Biochemist: How does a binder grip a surface where lysines and acidic residues surround patches of nonpolar side chains? That is the problem at this site on a methylated-DNA--[protein]-cysteine S-methyltransferase from an Actinomycetota bacterium. The binder is a nanobody, and both chains are numbered sequentially, without antibody numbering.

The target sequence is: MRPKPVELSADSFNTTNGTGWIIFSDRGLRALKLPKTGAKQPAGTRLKKTNISKMLEAYFKGKKTVFDAKIDWSQYSEFEKKTLAGCAQIKYGEKISYKELARKIKSDKAFRAVGNALNKNRLPGIIPCHRIVRSDGSPGGFASGETTKKRLLELEKI

The starting nanobody is: QVQLQESGGGTVQPGGSLKLSCSAAPEIRSRISYMGWFRQAPGQEREFVAGITKRLGYEYYADSVKGRFTISRDNAMNAVYLQMNSVKAEDTAVYYCAAGKRIYSWDDEKEYDYWGQGTQVTVSS

Computed backbone of the complex, before any changes:
């Protein structure tokens, strides 16, 4: 027998750069669709209000925001969870290197594995992978593209 | 002054269950963002058991307890619980609650700013 499908809900939030969408299940937040003009409700979701949408509006207006929401961690491997949870400790306005993150979480493997795990992040901004940069200060890769990473860094004035 | 208070320790038979509780004093609640449990058996070094973040809902378990123990937390009241199921003789130890502001390595005691006094768990027939 097939397992029951995960029921997904979505709520929108509005910014000067367009509409964003937060997708969630009964286990927590699953994905963030970054604001863009004309963004429509994600397929396969039902509309449901969440208080995180107001926090996201404030964040994208450049307000210092500390997100407090349950995340659906079931989407991630154990190493991905370890890496993303460590990333979540980096505060608004700070940045550290991939090497430093690997050291802090006591990863015995190459920094490429840390980078690969960070690229699995489906909640940019909320899980602040944009705050992890190369040792020379250059942005490095990002799941939503390097331009998006630069914008998030500029939003936080770093 | 007591900043973390454990409760729920006691004697339990092998295969049994026990639930530990830890509460944070109001004075430190704004200064902690994670809580966890360590344990120390006689003649052994203190070891990490389980931990949970206050935000984002991340839980982490030592391999020796994974699948048998479950960590949970109260809402913003800043309490943490350890549900111990299928207990074994090797789980006999003093269990310590610990908390801090920023965590990268759960088994590194230096990352925990506050410690409880400990509560004894004894697994015996």

Structural biologist: Its CDR2 lies against the target from Val66 to Ala85, while CDR3 covers the region from Gly86 to Lys106. All structures and outcomes here are computed, not measured.

Biochemist: What do Lys101Gln and Tyr104Arg do in CDR3?

Structural biologist: They are predicted to diminish binding sharply. The binder's Tyr104 rests on the target's Gly86, Gln89, Ile90, Leu101, Lys104 and Ile105, and the mutant has no reliable placement. Losing Lys101 should ease repulsion from the target's Lys91, so I suspect the arginine, which brings positive charge to nonpolar surface beside a lysine.

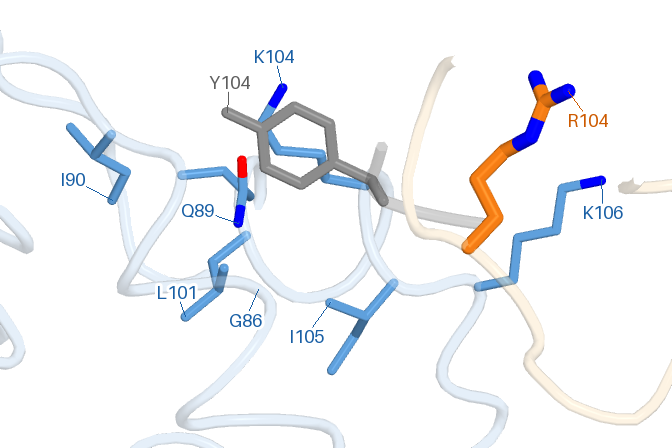
Tyr104Arg beside the target's Gln89, Ile90, Leu101 and Ile105, with the old side chain gray, the new one orange and target residues blue. These views use one predicted model apiece and draw its polar contacts as dashes; the discussion ignores those that don't recur across predictions.

Biochemist: What about Tyr58Arg with Ile103Pro?

Structural biologist: This mutant comes out far behind the starting design in the prediction, and its position is uncertain. The binder's Tyr58, in CDR2, lies against the target's Trp73, Lys81 and Ala85, where another positive charge seems unsuitable. Ile103 hydrogen-bonds to the target's Gln89 through its backbone, which proline would constrain and deprive of its NH. Either could be responsible.

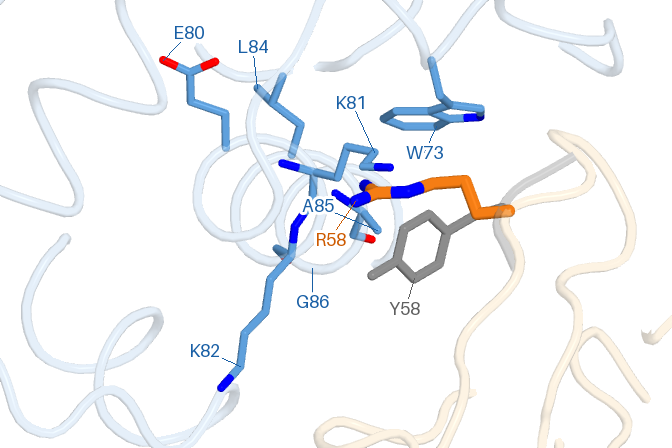
Tyr58Arg laid onto the earlier pose, near the target's Trp73, Lys81 and Ala85.

Biochemist: And Leu56Phe with Tyr104Glu?

Structural biologist: They are expected to reduce affinity greatly. The binder's Leu56 pairs its backbone with those of the target's Ala69 and Ile71, packs against Ile71 and hydrogen-bonds to Trp73. No dependable complex emerges for the mutant. Phenylalanine may crowd that pairing, while glutamate puts a charge where the tyrosine ring covered nonpolar surface.

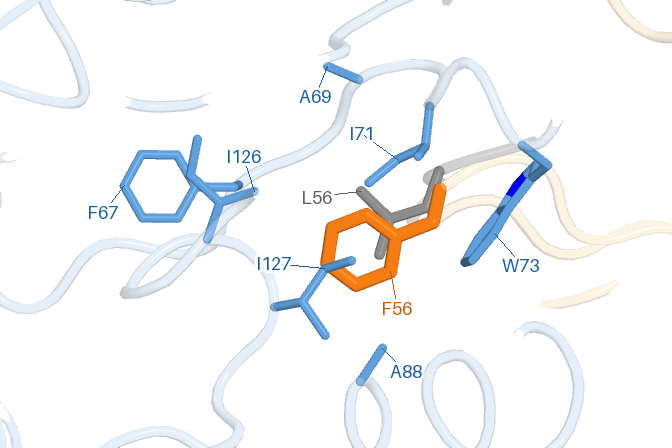
Leu56Phe among the target's Phe67, Ala69, Ile71 and Trp73.

Biochemist: How do Leu56Gly and Tyr58Phe fare?

Structural biologist: Far behind the start in the prediction, with no settled binding mode. Phenylalanine keeps the ring that meets the target's Trp73 and loses only a hydroxyl. Glycine removes the side chain that meets Ile71 and loosens the backbone, making it the likelier cause.

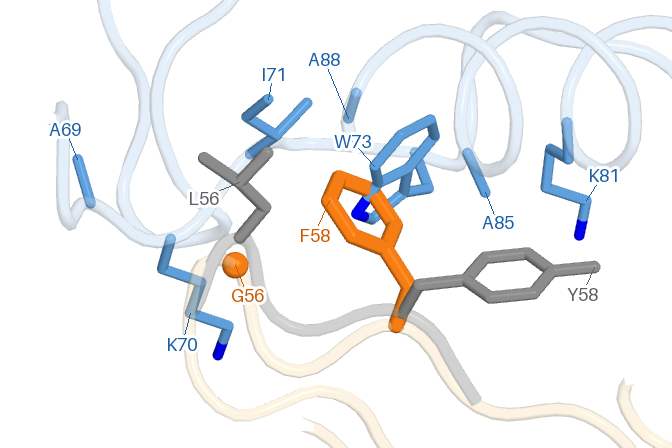
Tyr58Phe and Leu56Gly laid onto the earlier pose, near the target's Ile71, Trp73 and Ala85.

Biochemist: What happens with Leu56Ile, Ile103Leu and Tyr104Asp?

Structural biologist: Binding is predicted to diminish steeply, and the new contacts cannot be trusted. Two replacements merely exchange isomers, although branching nearer the backbone at 56 could disturb its pairing with the target. Aspartate is the more drastic change, being short, charged and unable to cover the target's Ile90 and Ile105 as tyrosine does.

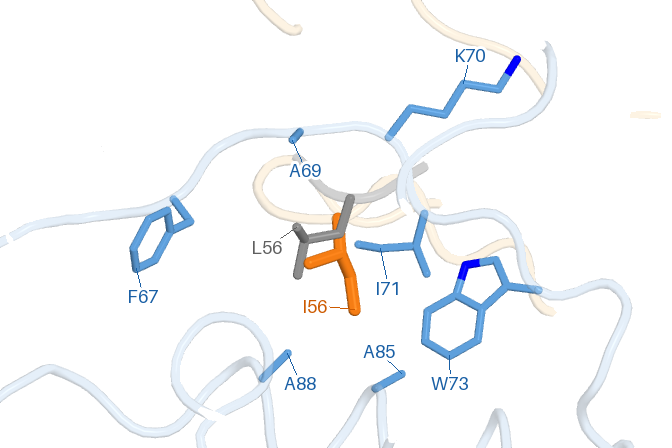
Leu56Ile near the target's Ala69, Ile71 and Trp73.

Biochemist: And Tyr58Phe together with Tyr104Met?

Structural biologist: The pair is expected to reduce affinity substantially, leaving no convincing complex. Methionine is nonpolar but lacks a broad, rigid face, so hydrophobicity alone may not suffice at the binder's position 104. The hydroxyl lost at 58 remains a possible contributor.

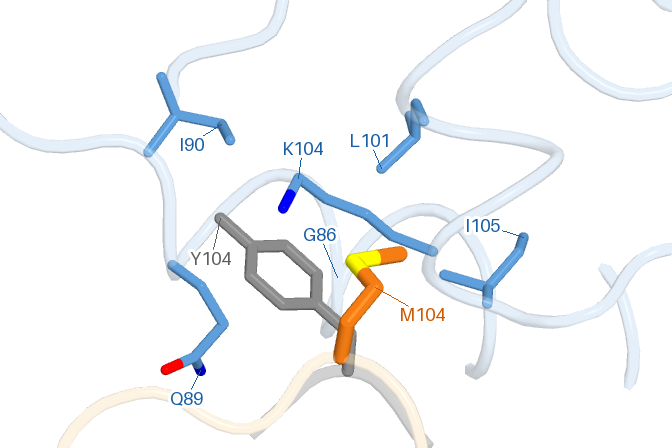
Tyr104Met laid onto the earlier pose, beside the target's Gly86, Ile90 and Ile105.

Biochemist: What of Arg55Trp, Tyr58Val and Tyr104Leu?

Structural biologist: The prediction puts this mutant far behind, without a clear placement. The binder's Arg55 lies along the target's Val66 and Asp68 and hydrogen-bonds to the Phe67 backbone, an arrangement tryptophan may not reproduce. Both tyrosines also become smaller aliphatic residues, so packing could suffer in both loops.

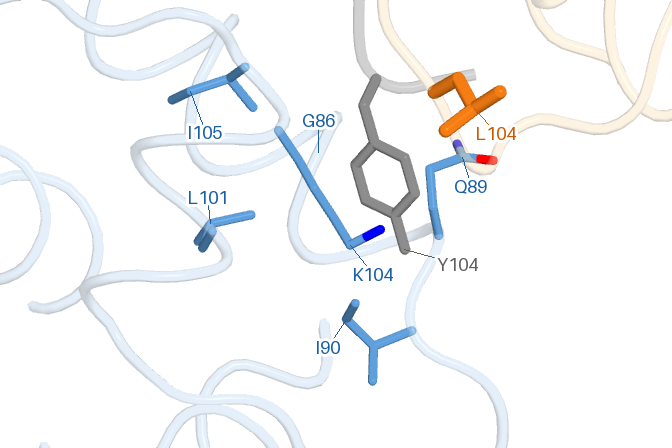
Tyr104Leu laid onto the earlier pose, near the target's Gln89, Ile90 and Leu101.

Biochemist: How about Arg55Asp, Gly57Phe and Tyr58Leu, all in CDR2?

Structural biologist: They are predicted to diminish binding severely, and the mutant cannot be positioned with confidence. Aspartate would face the target's like-charged Asp68. Phenylalanine adds bulk where glycine only grazes Trp73, and leucine removes the ring lying against that tryptophan. Their effects cannot be separated.

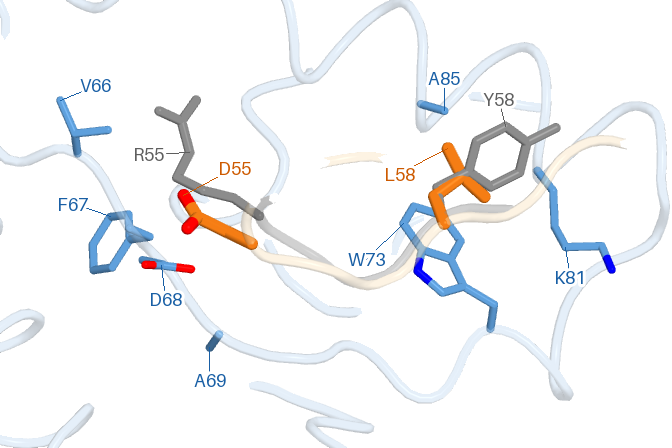
Tyr58Leu and Arg55Asp laid onto the earlier pose, near the target's Val66, Asp68 and Trp73.

Biochemist: What do Gly100Ala and Ile103Ala do in CDR3?

Structural biologist: They are expected to enhance affinity, making this the best design so far. Position 100 has no consistent target contact before or after, and the backbone hydrogen bond from 103 to the target's Gln89 fades to a light touch. Elsewhere, the binder's Ser33 gains a hydrogen bond to Gln89, its Trp106 settles against Ala85, and its Lys101 no longer sits near the target's Lys91. The loop may be seating differently, but neither alanine can be credited alone.

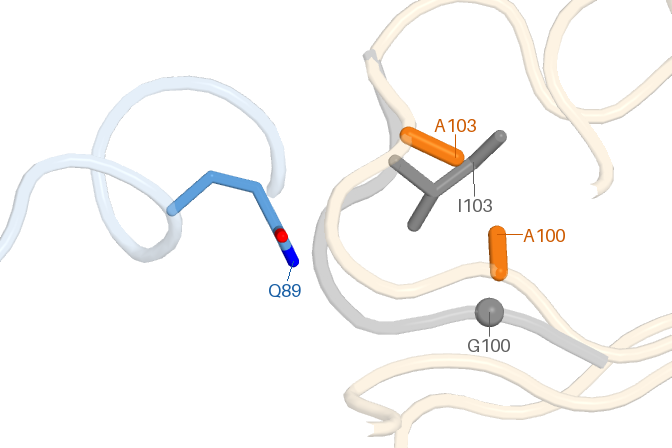
Ile103Ala and Gly100Ala with the target's Gln89.

Biochemist: With both alanines kept, what about Tyr104Thr, Ser105Gly and Asp108Asn?

Structural biologist: The mutant falls far behind the best design so far in the prediction, with no reliable pose. Threonine is probably too small to replace the tyrosine's packing. The other replacements affect contacts with the target's Lys106: glycine removes a side chain touching it, and asparagine removes the charge needed for a salt bridge to it.

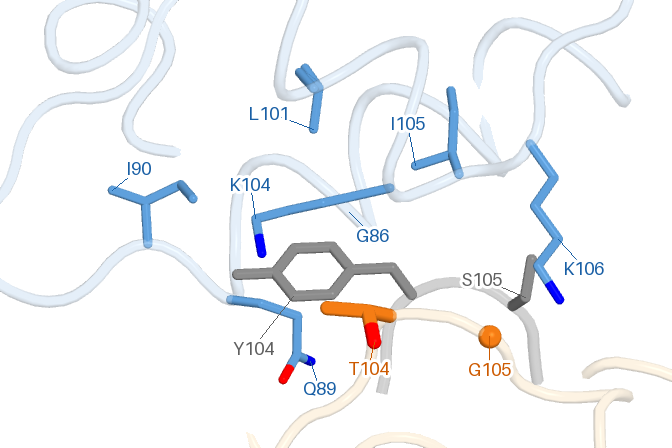
Tyr104Thr and Ser105Gly laid onto the earlier pose, near the target's Ile90, Ile105 and Lys106.

Biochemist: And Arg55Tyr, Leu56Met and Ser105Trp?

Structural biologist: They are expected to reduce affinity markedly, and the binding mode is unresolved. Large rings would have to fit beside the target's Val66 and Lys106, while flexible methionine may fit against Ile71 less well than leucine. The contacts don't identify the cause.

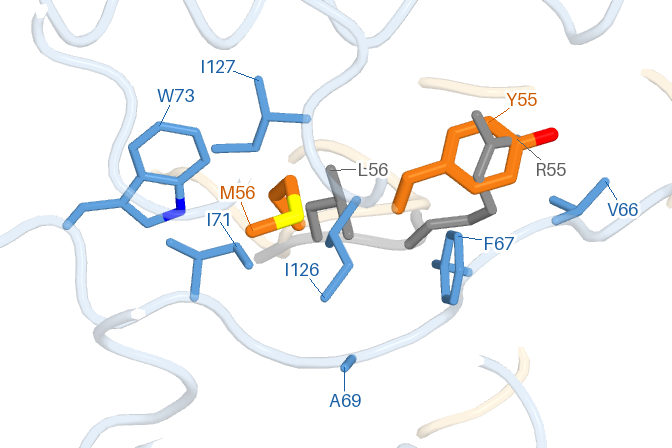
Leu56Met and Arg55Tyr laid onto the earlier pose, near the target's Val66, Phe67 and Ile71.

Biochemist: What happens with Ser33Ala in CDR1 and Gly57Arg in CDR2?

Structural biologist: Binding is predicted to diminish greatly. The new arginine forms a salt bridge with the target's Asp68 and packs against Lys70, but the binder's Leu56 loses its backbone hydrogen bonds to Ile71 and Trp73, and its Arg55 leaves Asp68. Alanine also gives up the hydrogen bond to the target's Gln89. The salt bridge apparently cannot repay those losses.

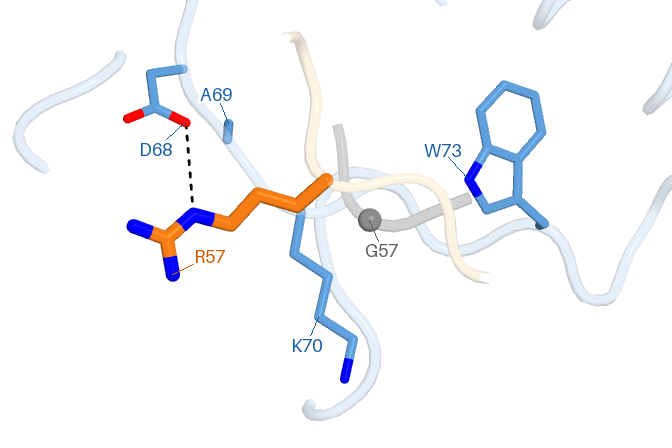
Gly57Arg near the target's Asp68, Lys70 and Trp73.

Biochemist: How do Arg55His and Tyr58Phe fare?

Structural biologist: They come out ahead in the prediction, giving a new best design so far. Histidine still lies against the target's Val66 and Asp68, and phenylalanine still meets Trp73, Lys81 and Ala85. The binder's Leu56 gains packing with Phe67, while its Arg102 loses packing with Gln89. The compact histidine may let CDR2 settle better, though its effect is not isolated. The hydroxyl at 58 looks dispensable here, suggesting that the earlier Tyr58Phe mutants suffered from their accompanying replacements.

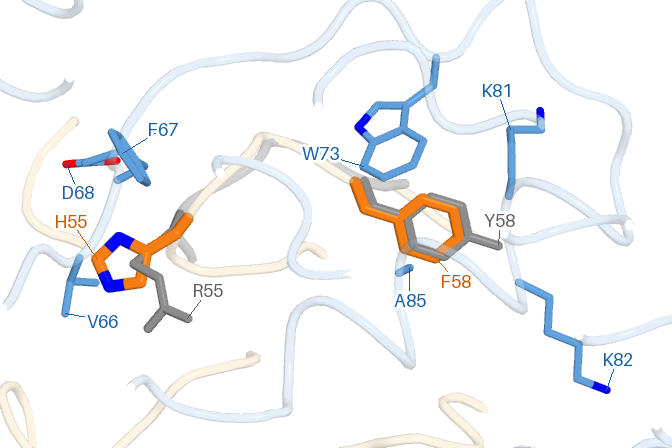
Tyr58Phe and Arg55His near the target's Val66, Asp68, Trp73 and Ala85.

Biochemist: Building on that, what about Thr53Leu, Ser105Tyr and Asp107Glu?

Structural biologist: They are predicted to boost binding, and all three are carried forward. In CDR2, leucine packs against the target's Gln89, which threonine only brushed. Tyrosine keeps the contact with the target's Lys106, plausibly offering more surface to its long side chain. Position 107 makes no lasting contact either way, and the binder's framework Asn75 gains a hydrogen bond to the target's Asp68. Better packing may explain the gain, but the credit cannot be divided.

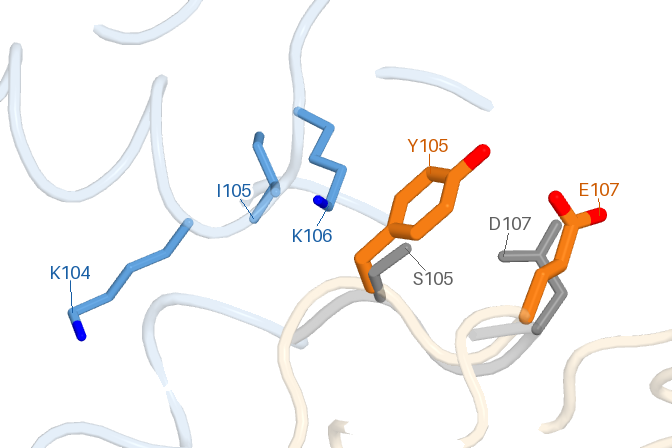
Ser105Tyr and Asp107Glu near the target's Lys104, Ile105 and Lys106.

Biochemist: What do Arg102Leu and Tyr104Ser do?

Structural biologist: They are expected to reduce affinity heavily relative to the best design so far. The binder's Arg102 lies against the target's Lys91, despite their like charges, and forms a salt bridge with Glu94. Leucine gives up both and touches Gln89 instead. Serine retains only the target's Lys104 from the tyrosine's contacts, abandoning Gly86, Gln89, Ile90 and Ile105. Both losses probably matter.

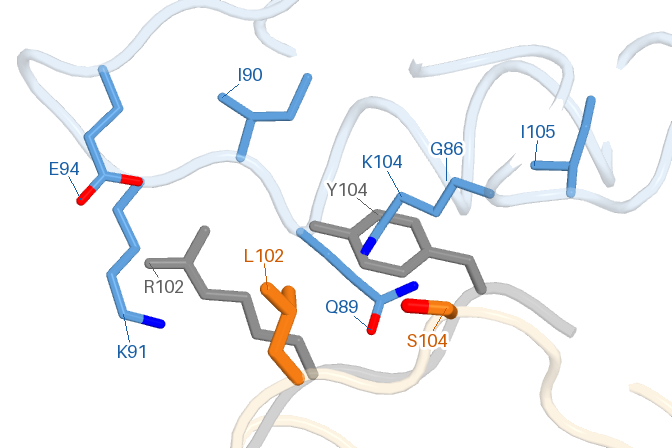
Tyr104Ser and Arg102Leu near the target's Gln89, Ile90, Lys91 and Glu94.

Biochemist: Which design is best overall?

Structural biologist: The one carrying Thr53Leu, Arg55His, Tyr58Phe, Gly100Ala, Ile103Ala, Ser105Tyr and Asp107Glu. It comes out far ahead of the start in the prediction, with a confidently modelled interface.

Its sequence is: QVQLQESGGGTVQPGGSLKLSCSAAPEIRSRISYMGWFRQAPGQEREFVAGILKHLGFEYYADSVKGRFTISRDNAMNAVYLQMNSVKAEDTAVYYCAAAKRAYYWEDEKEYDYWGQGTQVTVSS

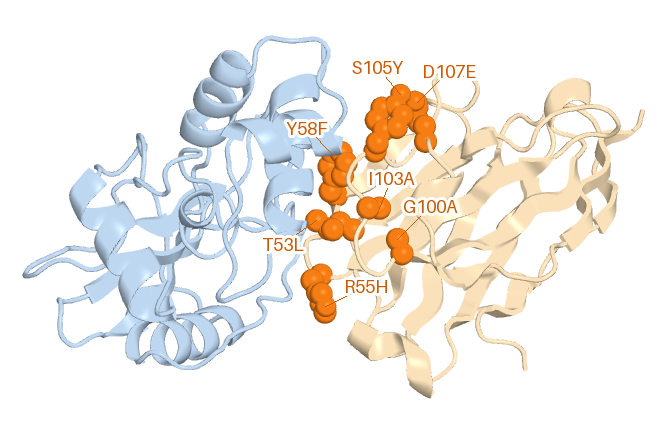
The whole final complex, with the target pale blue, the binder pale orange and side chains that differ from the start as orange spheres.

Biochemist: So what does this target want from a binder?

Structural biologist: The predictions favor nonpolar packing from both loops. In CDR2, that means Leu56 against the target's Phe67 and Ile71, and a ring at 58 against Trp73, Lys81 and Ala85. Compact His55 lies beside Val66 and pairs its backbone with the target's Ala69. In CDR3, they favor Tyr104 over the target's Gly86, Ile90 and Ile105, with the binder's Tyr105 against Lys106 and its Trp106 against Lys82 and Ala85.

The target's Gln89 takes hydrogen bonds from the binder's Ser33 and, again in this design, the backbone at 103, plus packing from Leu53. Salt bridges join the binder's Arg102, Asp108 and framework Arg73 to the target's Glu94, Lys106 and Asp68, respectively.

The predictions argue against replacing the binder's Tyr104 or Leu56, enlarging Gly57, removing the ring at 58, or gaining a salt bridge at the expense of backbone hydrogen bonds. Every mutant carried several replacements, so these preferences remain inferences, and no other aromatic residue is tested at 104.